# Side-chain swaps in a minibinder against a BLUF domain-containing protein

The target was a BLUF domain-containing protein from Alphaproteobacteria.

Target sequence: MLSLIYVSRPLVDPEARARVLDDIQAVSIARNTDLGITGLLISTSGYFAQILEGPESGVEAVMARIAVDPRHHEVRIIRRSDVSERRFPHWRMARFDGESFGAVRVNPLLADCHARGDADAIARFERLIDVIAIGGPLS

Starting minibinder: MSEEEKEKEKEEKKEILFWRILYALERAYKQAKEEGGITEEQVKAIIEAITKGVQKGELEVEDAKENLKLLEKILEVAAQ

All structures and outcomes here were computed, and none was measured in an experiment.

Trial 1. E26K+R27Y+K33L altered the binder's first helix. E26 had hydrogen-bonded to the target's S100 and the backbone of F101 and G102, R27 to the backbone of target G135, and K33 had paired with target E99. The variant was a much poorer predicted binder and could not be placed reliably on the target. Reversing the charge at 26 may have cost its hydrogen bonds, though no swap was tested alone.

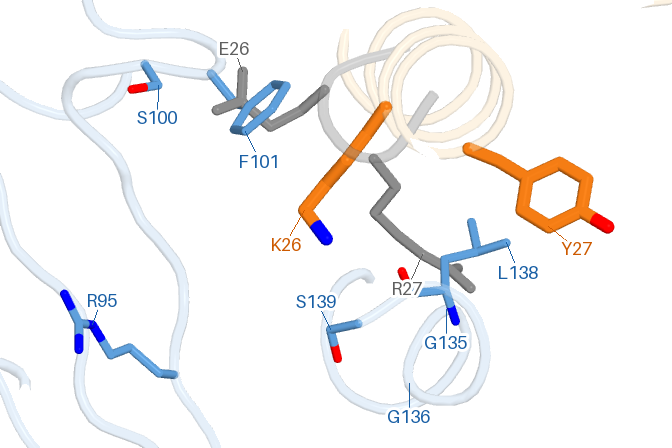
E26K and R27Y near target S100, F101 and G135, with old side chains gray, new ones orange and target residues blue. Each close-up shows one of several predicted models, with close polar atoms joined by dashes; the text goes by what most predictions agree on, which may be fewer bonds.

Trial 2. In I46E+L70F, the binder's I46 had rested against target L138, and L70 against target F101. Predicted binding was essentially unchanged, so the starting design stayed. E46 found no lasting partner, while F70 touched target S100 and F101. Target L138 also left the binder's R20 and A24 for Y23, so losses and gains may have balanced.

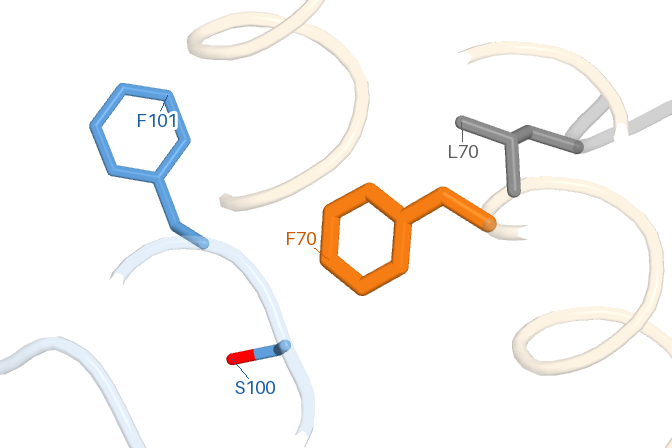
L70F beside target S100 and F101.

Trial 3. E26Q+R27M replaced the binder residues that hydrogen-bonded to the target's S100–G102 loop and G135. The pair was expected neither to help nor to hurt. Q26 lay against target F96, D97 and F101 and bonded to the D97 backbone, while M27 made no stable contact. A polar residue at 26 could apparently find another partner, and the R27 bond seemed dispensable.

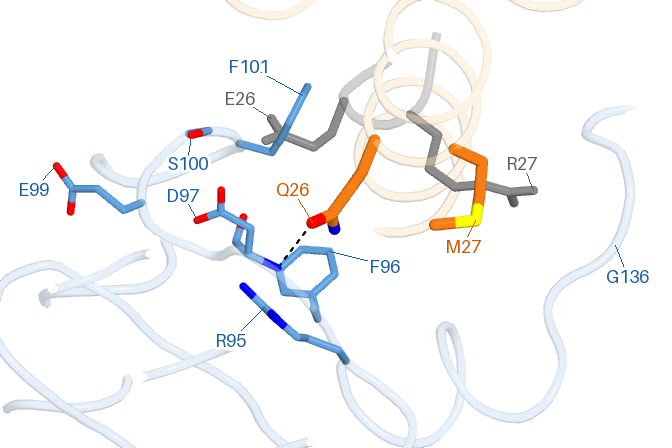
E26Q and R27M with target F96, D97, F101 and G136.

Trial 4. F18Y+L70I changed the binder's F18, which touched target R105, and L70, which touched target F101. The prediction hardly moved. Both new residues kept those partners, as might be expected when one ring replaced another and one aliphatic chain replaced its isomer.

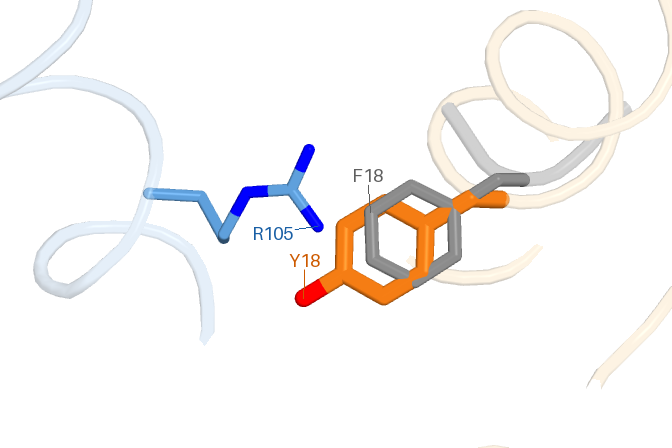
F18Y next to target R105.

Trial 5. I21N+A49V involved two binder residues near target L138: I21 had grazed it and A49 had lain against it. The result was a poorer predicted binder. Neither replacement held a contact, and the binder's R20 lost L138 too. Added polarity at 21 or bulk at 49 may have disturbed the leucine's hydrophobic seat.

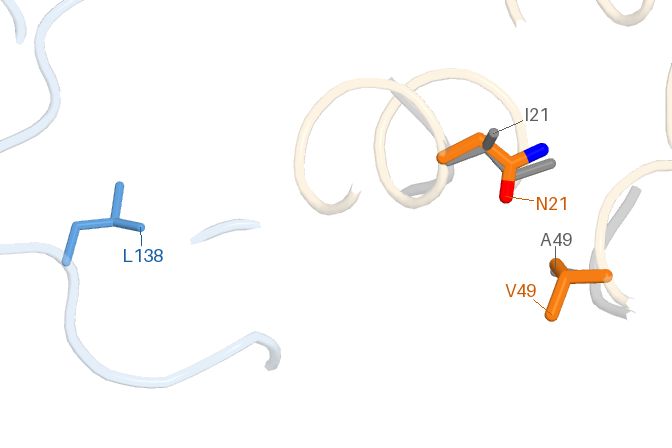
I21N and A49V around target L138.

Trial 6. Before R20L+A45T, the binder's R20 had spanned target V131 and L138, and A45 had just reached L138. These swaps were expected to hurt. L20 kept only V131, T45 had no regular partner, and L138 met the binder's Y23 instead of A24. Arginine's reach may have mattered, but a similar rearrangement had been harmless in trial 2, so the contacts left the decline unexplained.

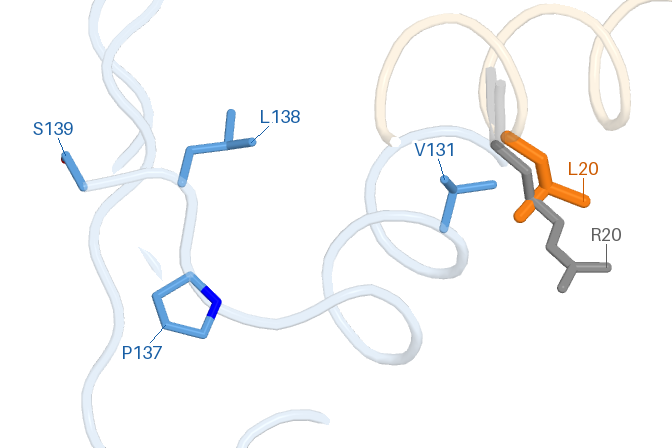
R20L with target V131, P137 and L138.

Trial 7. L22T+E26D shortened the binder's L22, which touched target F101, G102 and R105, and E26, which bonded to the same loop. The variant was about as good a predicted binder as the start. T22 hydrogen-bonded to target R105, as did the binder's N67, while D26 kept the bond to target S100 and touched F96. These polar contacts plausibly offset the lost packing.

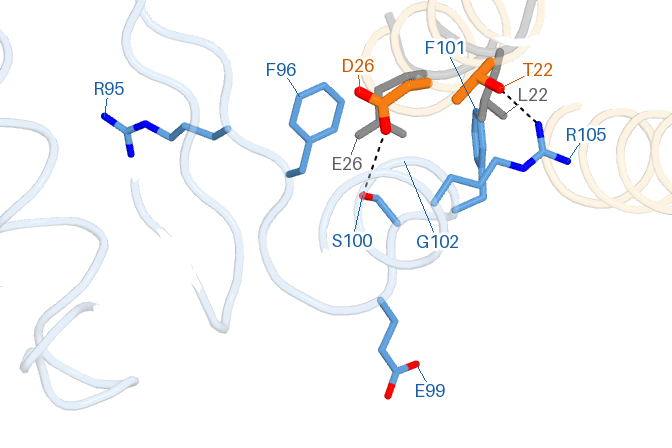
L22T and E26D among target F96, S100, F101 and R105.

Trial 8. Y23E+K33S removed the binder's Y23 ring from target F96 and I132, and the K33 charge from target E99. Predicted binding stayed level. E23 still touched I132 and S33 had no lasting contact, while the binder's R20 and E26 gained backbone bonds to target P137 and D97, respectively. Neither the ring nor the salt bridge appeared essential.

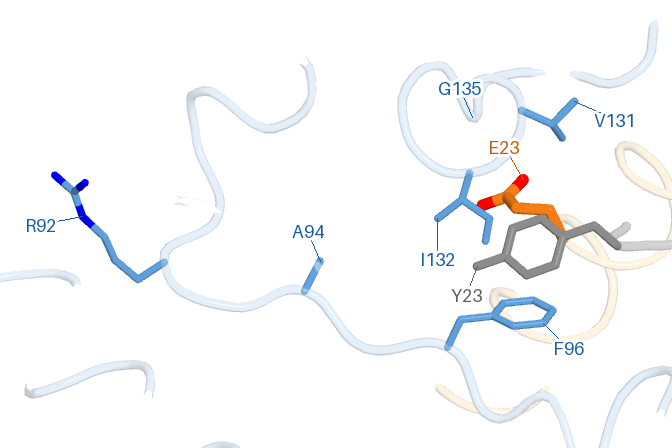
Y23E near target F96 and I132.

Trial 9. Y23T+E26L+I46L changed the binder's contacts with target F96 and I132, the S100–G102 loop, and L138, respectively. The combination was expected to hurt badly, and no dependable complex emerged. Leucine at 26 could not form the side-chain hydrogen bonds available to glutamate, glutamine or aspartate, a possible cause that could not be separated from the other swaps.

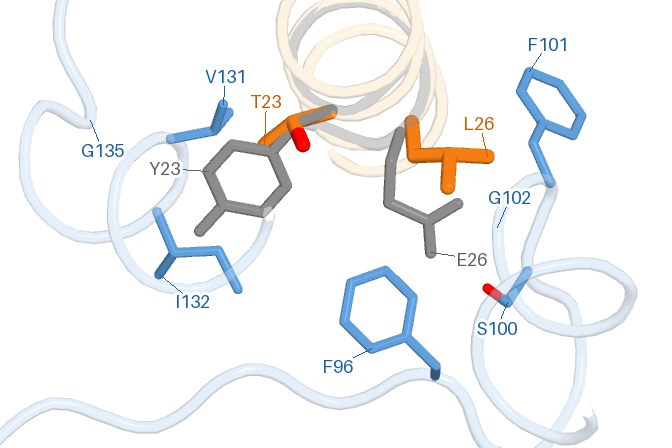
Y23T and E26L laid onto the earlier design's pose, with target F96, S100, F101 and I132.

Trial 10. In E15M+A24S, the binder's E15 had touched target R124 and formed a salt bridge with R127, while A24 had met target L138. This was a far poorer predicted binder, with an uncertain position on the target. Losing an acid beside two arginines was a likely cause, although a hydroxyl beside L138 could also have contributed.

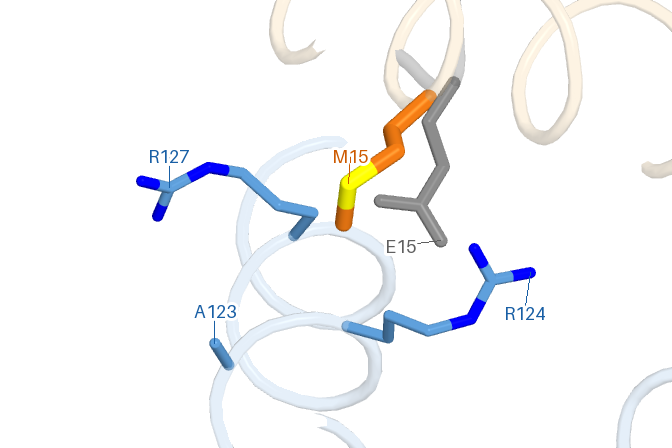
E15M with target R124 and R127.

Trial 11. I16T+W19F reduced two binder side chains: I16 had leaned on target R127, and W19 had reached target R105, V106, L109, L128 and V131. The pair gave a better predicted binder and was carried forward as the best design so far. F19 sat against R127, L128 and V131 on one target helix, which T16 only brushed. The binder's E26 moved from target S100 to the D97 backbone, and E66 gained target V104. The smaller ring may have fitted that helix more comfortably, but neither swap was isolated.

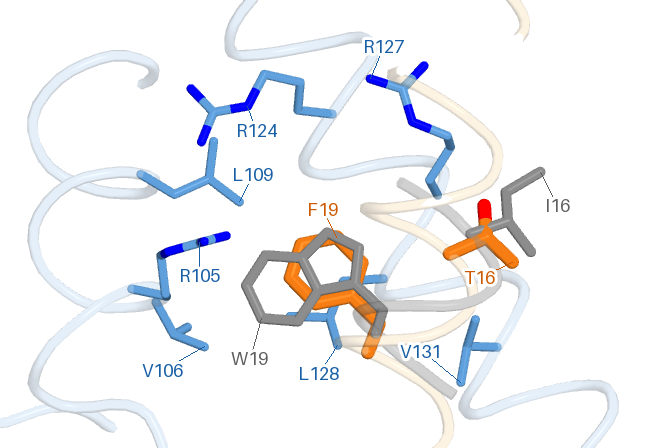
I16T and W19F among target V106, L109, R127, L128 and V131.

Trial 12. E26I+L70D+K73V started from this new design, whose E26 touched target F96 and F101 and bonded to the D97 backbone. Its L70 met target F101, and K73 skimmed target S100. The swaps were expected to hurt. I26 retained only F96, while D70 and V73 touched F101 and the binder's L25 lost it. The missing hydrogen bond and a charge beside the ring were both plausible costs.

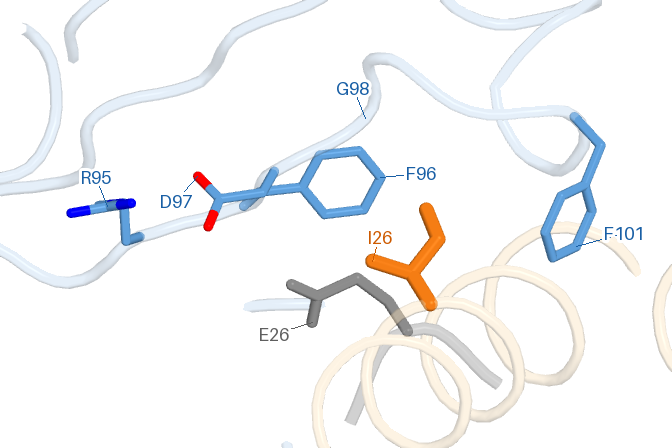
E26I near target F96, D97 and F101.

Trial 13. E26G+D63N removed the binder's E26 side chain from target F96, D97 and F101, and neutralized D63, which had paired with target R105. A much poorer predicted binder resulted. G26 scarcely reached F101, and N63 made a hydrogen bond in place of the salt bridge. Beyond these losses, glycine may have destabilized the first helix.

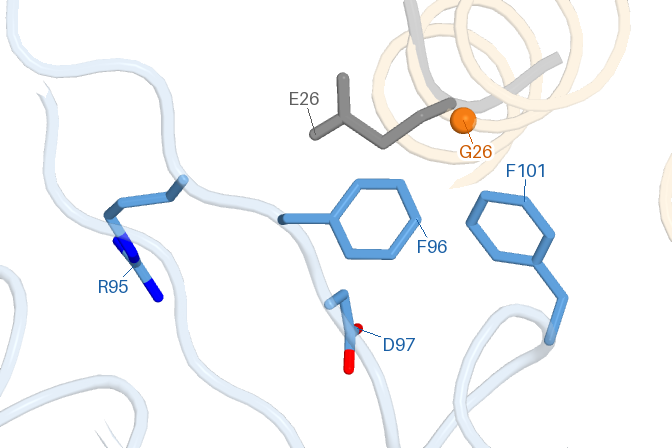
E26G with target F96, D97 and F101.

Trial 14. In F18Y+Q42E+L70D, the binder's F18 had touched target R105, L70 had touched target F101, and Q42 had no regular partner. The variant was a poorer predicted binder than the best design so far. Y18 hydrogen-bonded to R105, and D70 formed a salt bridge with it while still touching F101. However, the binder's D63 lost R105, E66 lost target V104, and E26 switched from target D97 to S100 and G102. The new bridge may simply have displaced useful contacts.

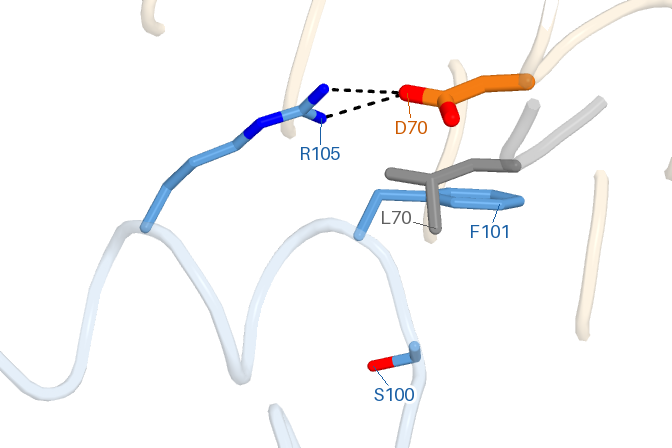
L70D beside target S100, F101 and R105.

Trial 15. F18Y+E66W+I74V changed binder residues lying against target R105, V104 and F101, respectively. Together they were expected to help, and all three joined the best design so far. Each kept its partner, and the binder's K73 gained a hydrogen bond to target S100. Tryptophan probably offered the nonpolar V104 a better surface than glutamate had, although the gain could not be assigned to one swap.

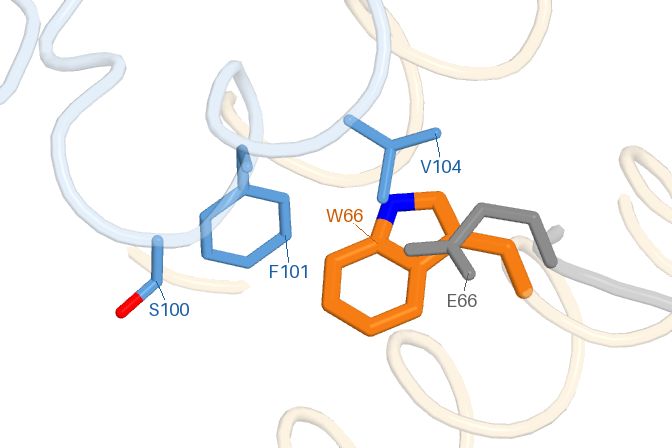
E66W with target S100, F101 and V104.

Trial 16. E26I+Q42E replaced the binder's E26, which touched target F96 and F101 and bonded to the D97 backbone despite that residue's like charge, along with the unengaged Q42. The outcome was a poorer predicted binder. I26 kept both rings without the bond, E42 stayed unengaged, and the binder's K30 lost its salt bridge to target D97. Those polar links apparently outweighed any relief from charge repulsion.

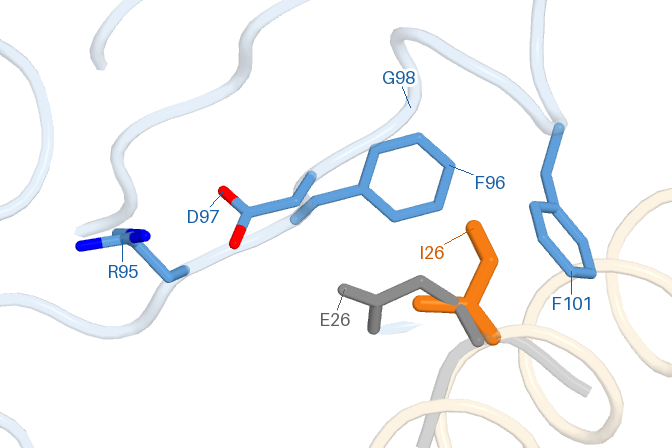
E26I among target R95, F96, D97 and F101.

Trial 17. Q42E+L70D put acids at the binder's Q42, which lacked a stable contact, and L70, which rested on target F101. This was expected to hurt severely. The binder shifted on the target, neither acid held a contact, and its R20 lost target P137 and L138 while L22 lost target F96. Every variant containing D70 had fared poorly, suggesting that F101 favored a nonpolar neighbor, though E42 may have contributed.

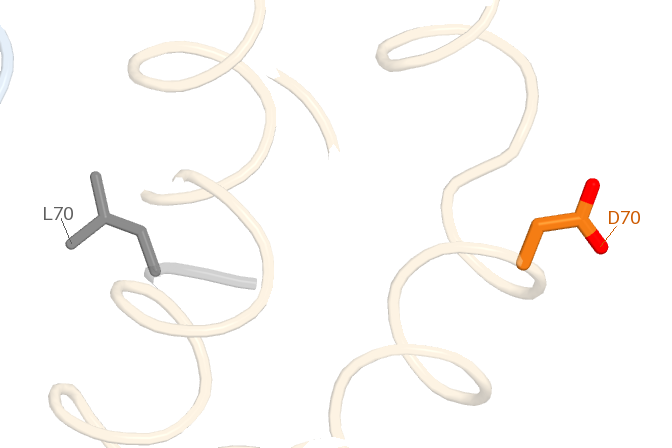
L70D with the old binder laid onto the new pose and no target residue near enough to draw.

Trial 18. Before E15Q+R27K, the binder's E15 had formed salt bridges with target R124 and R127, while R27 had only grazed target G136. Though chemically modest, the swaps gave a far poorer predicted binder with no reliable placement. Since methionine had been tolerated at 27, the lost charge at 15 was the likelier cause, consistent with trial 10.

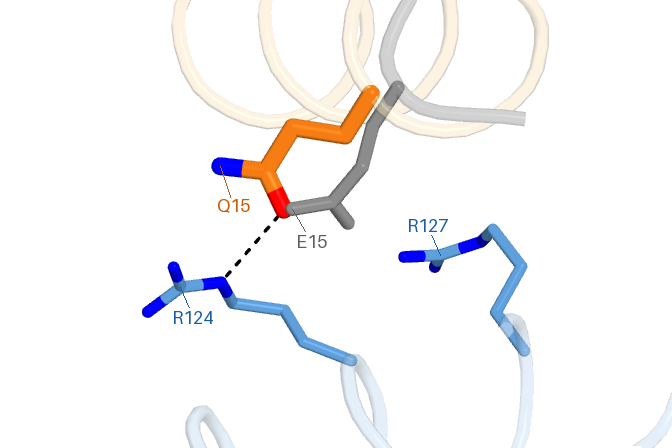
E15Q beside target R124 and R127.

Trial 19. F19V+L22R replaced the binder's F19, set against target R127, L128 and V131, and L22, set against target F96 and F101. The pair was expected to hurt greatly, and no credible binding arrangement was found. Valine may have been too small to cover the helix surface, and arginine too polar for the site beside the two rings.

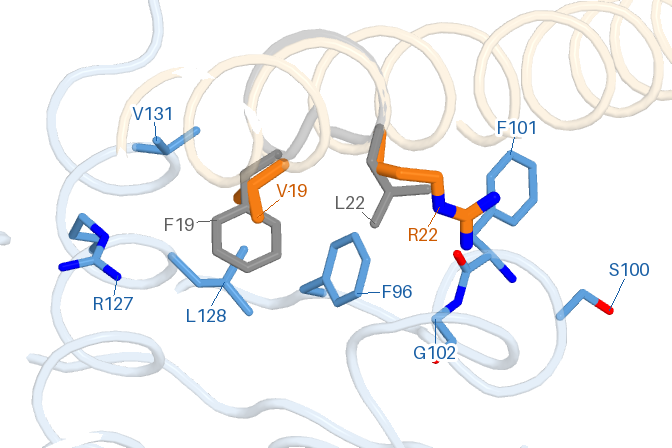
F19V and L22R laid onto the earlier design's pose, with target F96, F101, L128 and V131.

The best design overall came from trial 15 and carried I16T+F18Y+W19F+E66W+I74V. It was a much better predicted binder than the start, with a confidently modelled interface.

Final sequence: MSEEEKEKEKEEKKETLYFRILYALERAYKQAKEEGGITEEQVKAIIEAITKGVQKGELEVEDAKWNLKLLEKVLEVAAQ

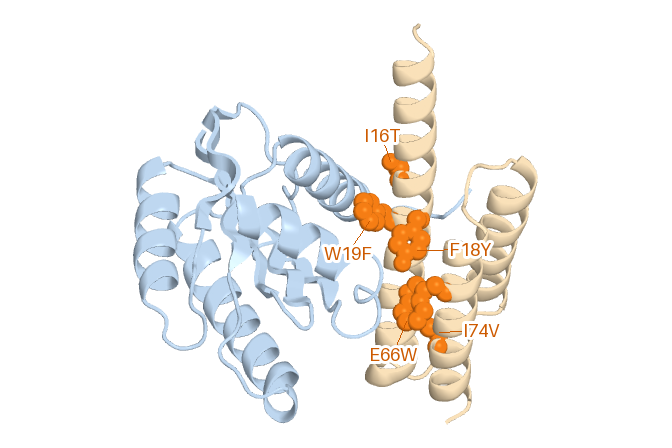
The whole final complex, with the target pale blue, the binder pale orange and side chains that differ from the start as orange spheres.

The predictions favored a binder that covered the target's hydrophobic residues and met the neighboring arginines with acids. On the first helix, this meant phenylalanine at 19, introduced with threonine at 16, against target L128 and V131, and glutamates at 12 and 15 beside target R127, with E15 also reaching R124. Target F101 was surrounded by the binder's L22, L25, Y29, L70 and V74, and target L138 by its R20, A24, I46 and A49. The binder's W66 covered target V104, while Y18 and D63 shared target R105. Binder position 26 favored a hydrogen-bonding glutamate, with glutamine or aspartate tolerated in the starting design.

Because the swaps always came in combinations, the warnings remained inferences. The predictions disfavored removing the acid at binder position 15, placing lysine, glycine or an aliphatic residue at 26, and putting aspartate at 70. They also argued against pairing a small residue at 19 with a charge at 22, and against combining added polarity and bulk around target L138.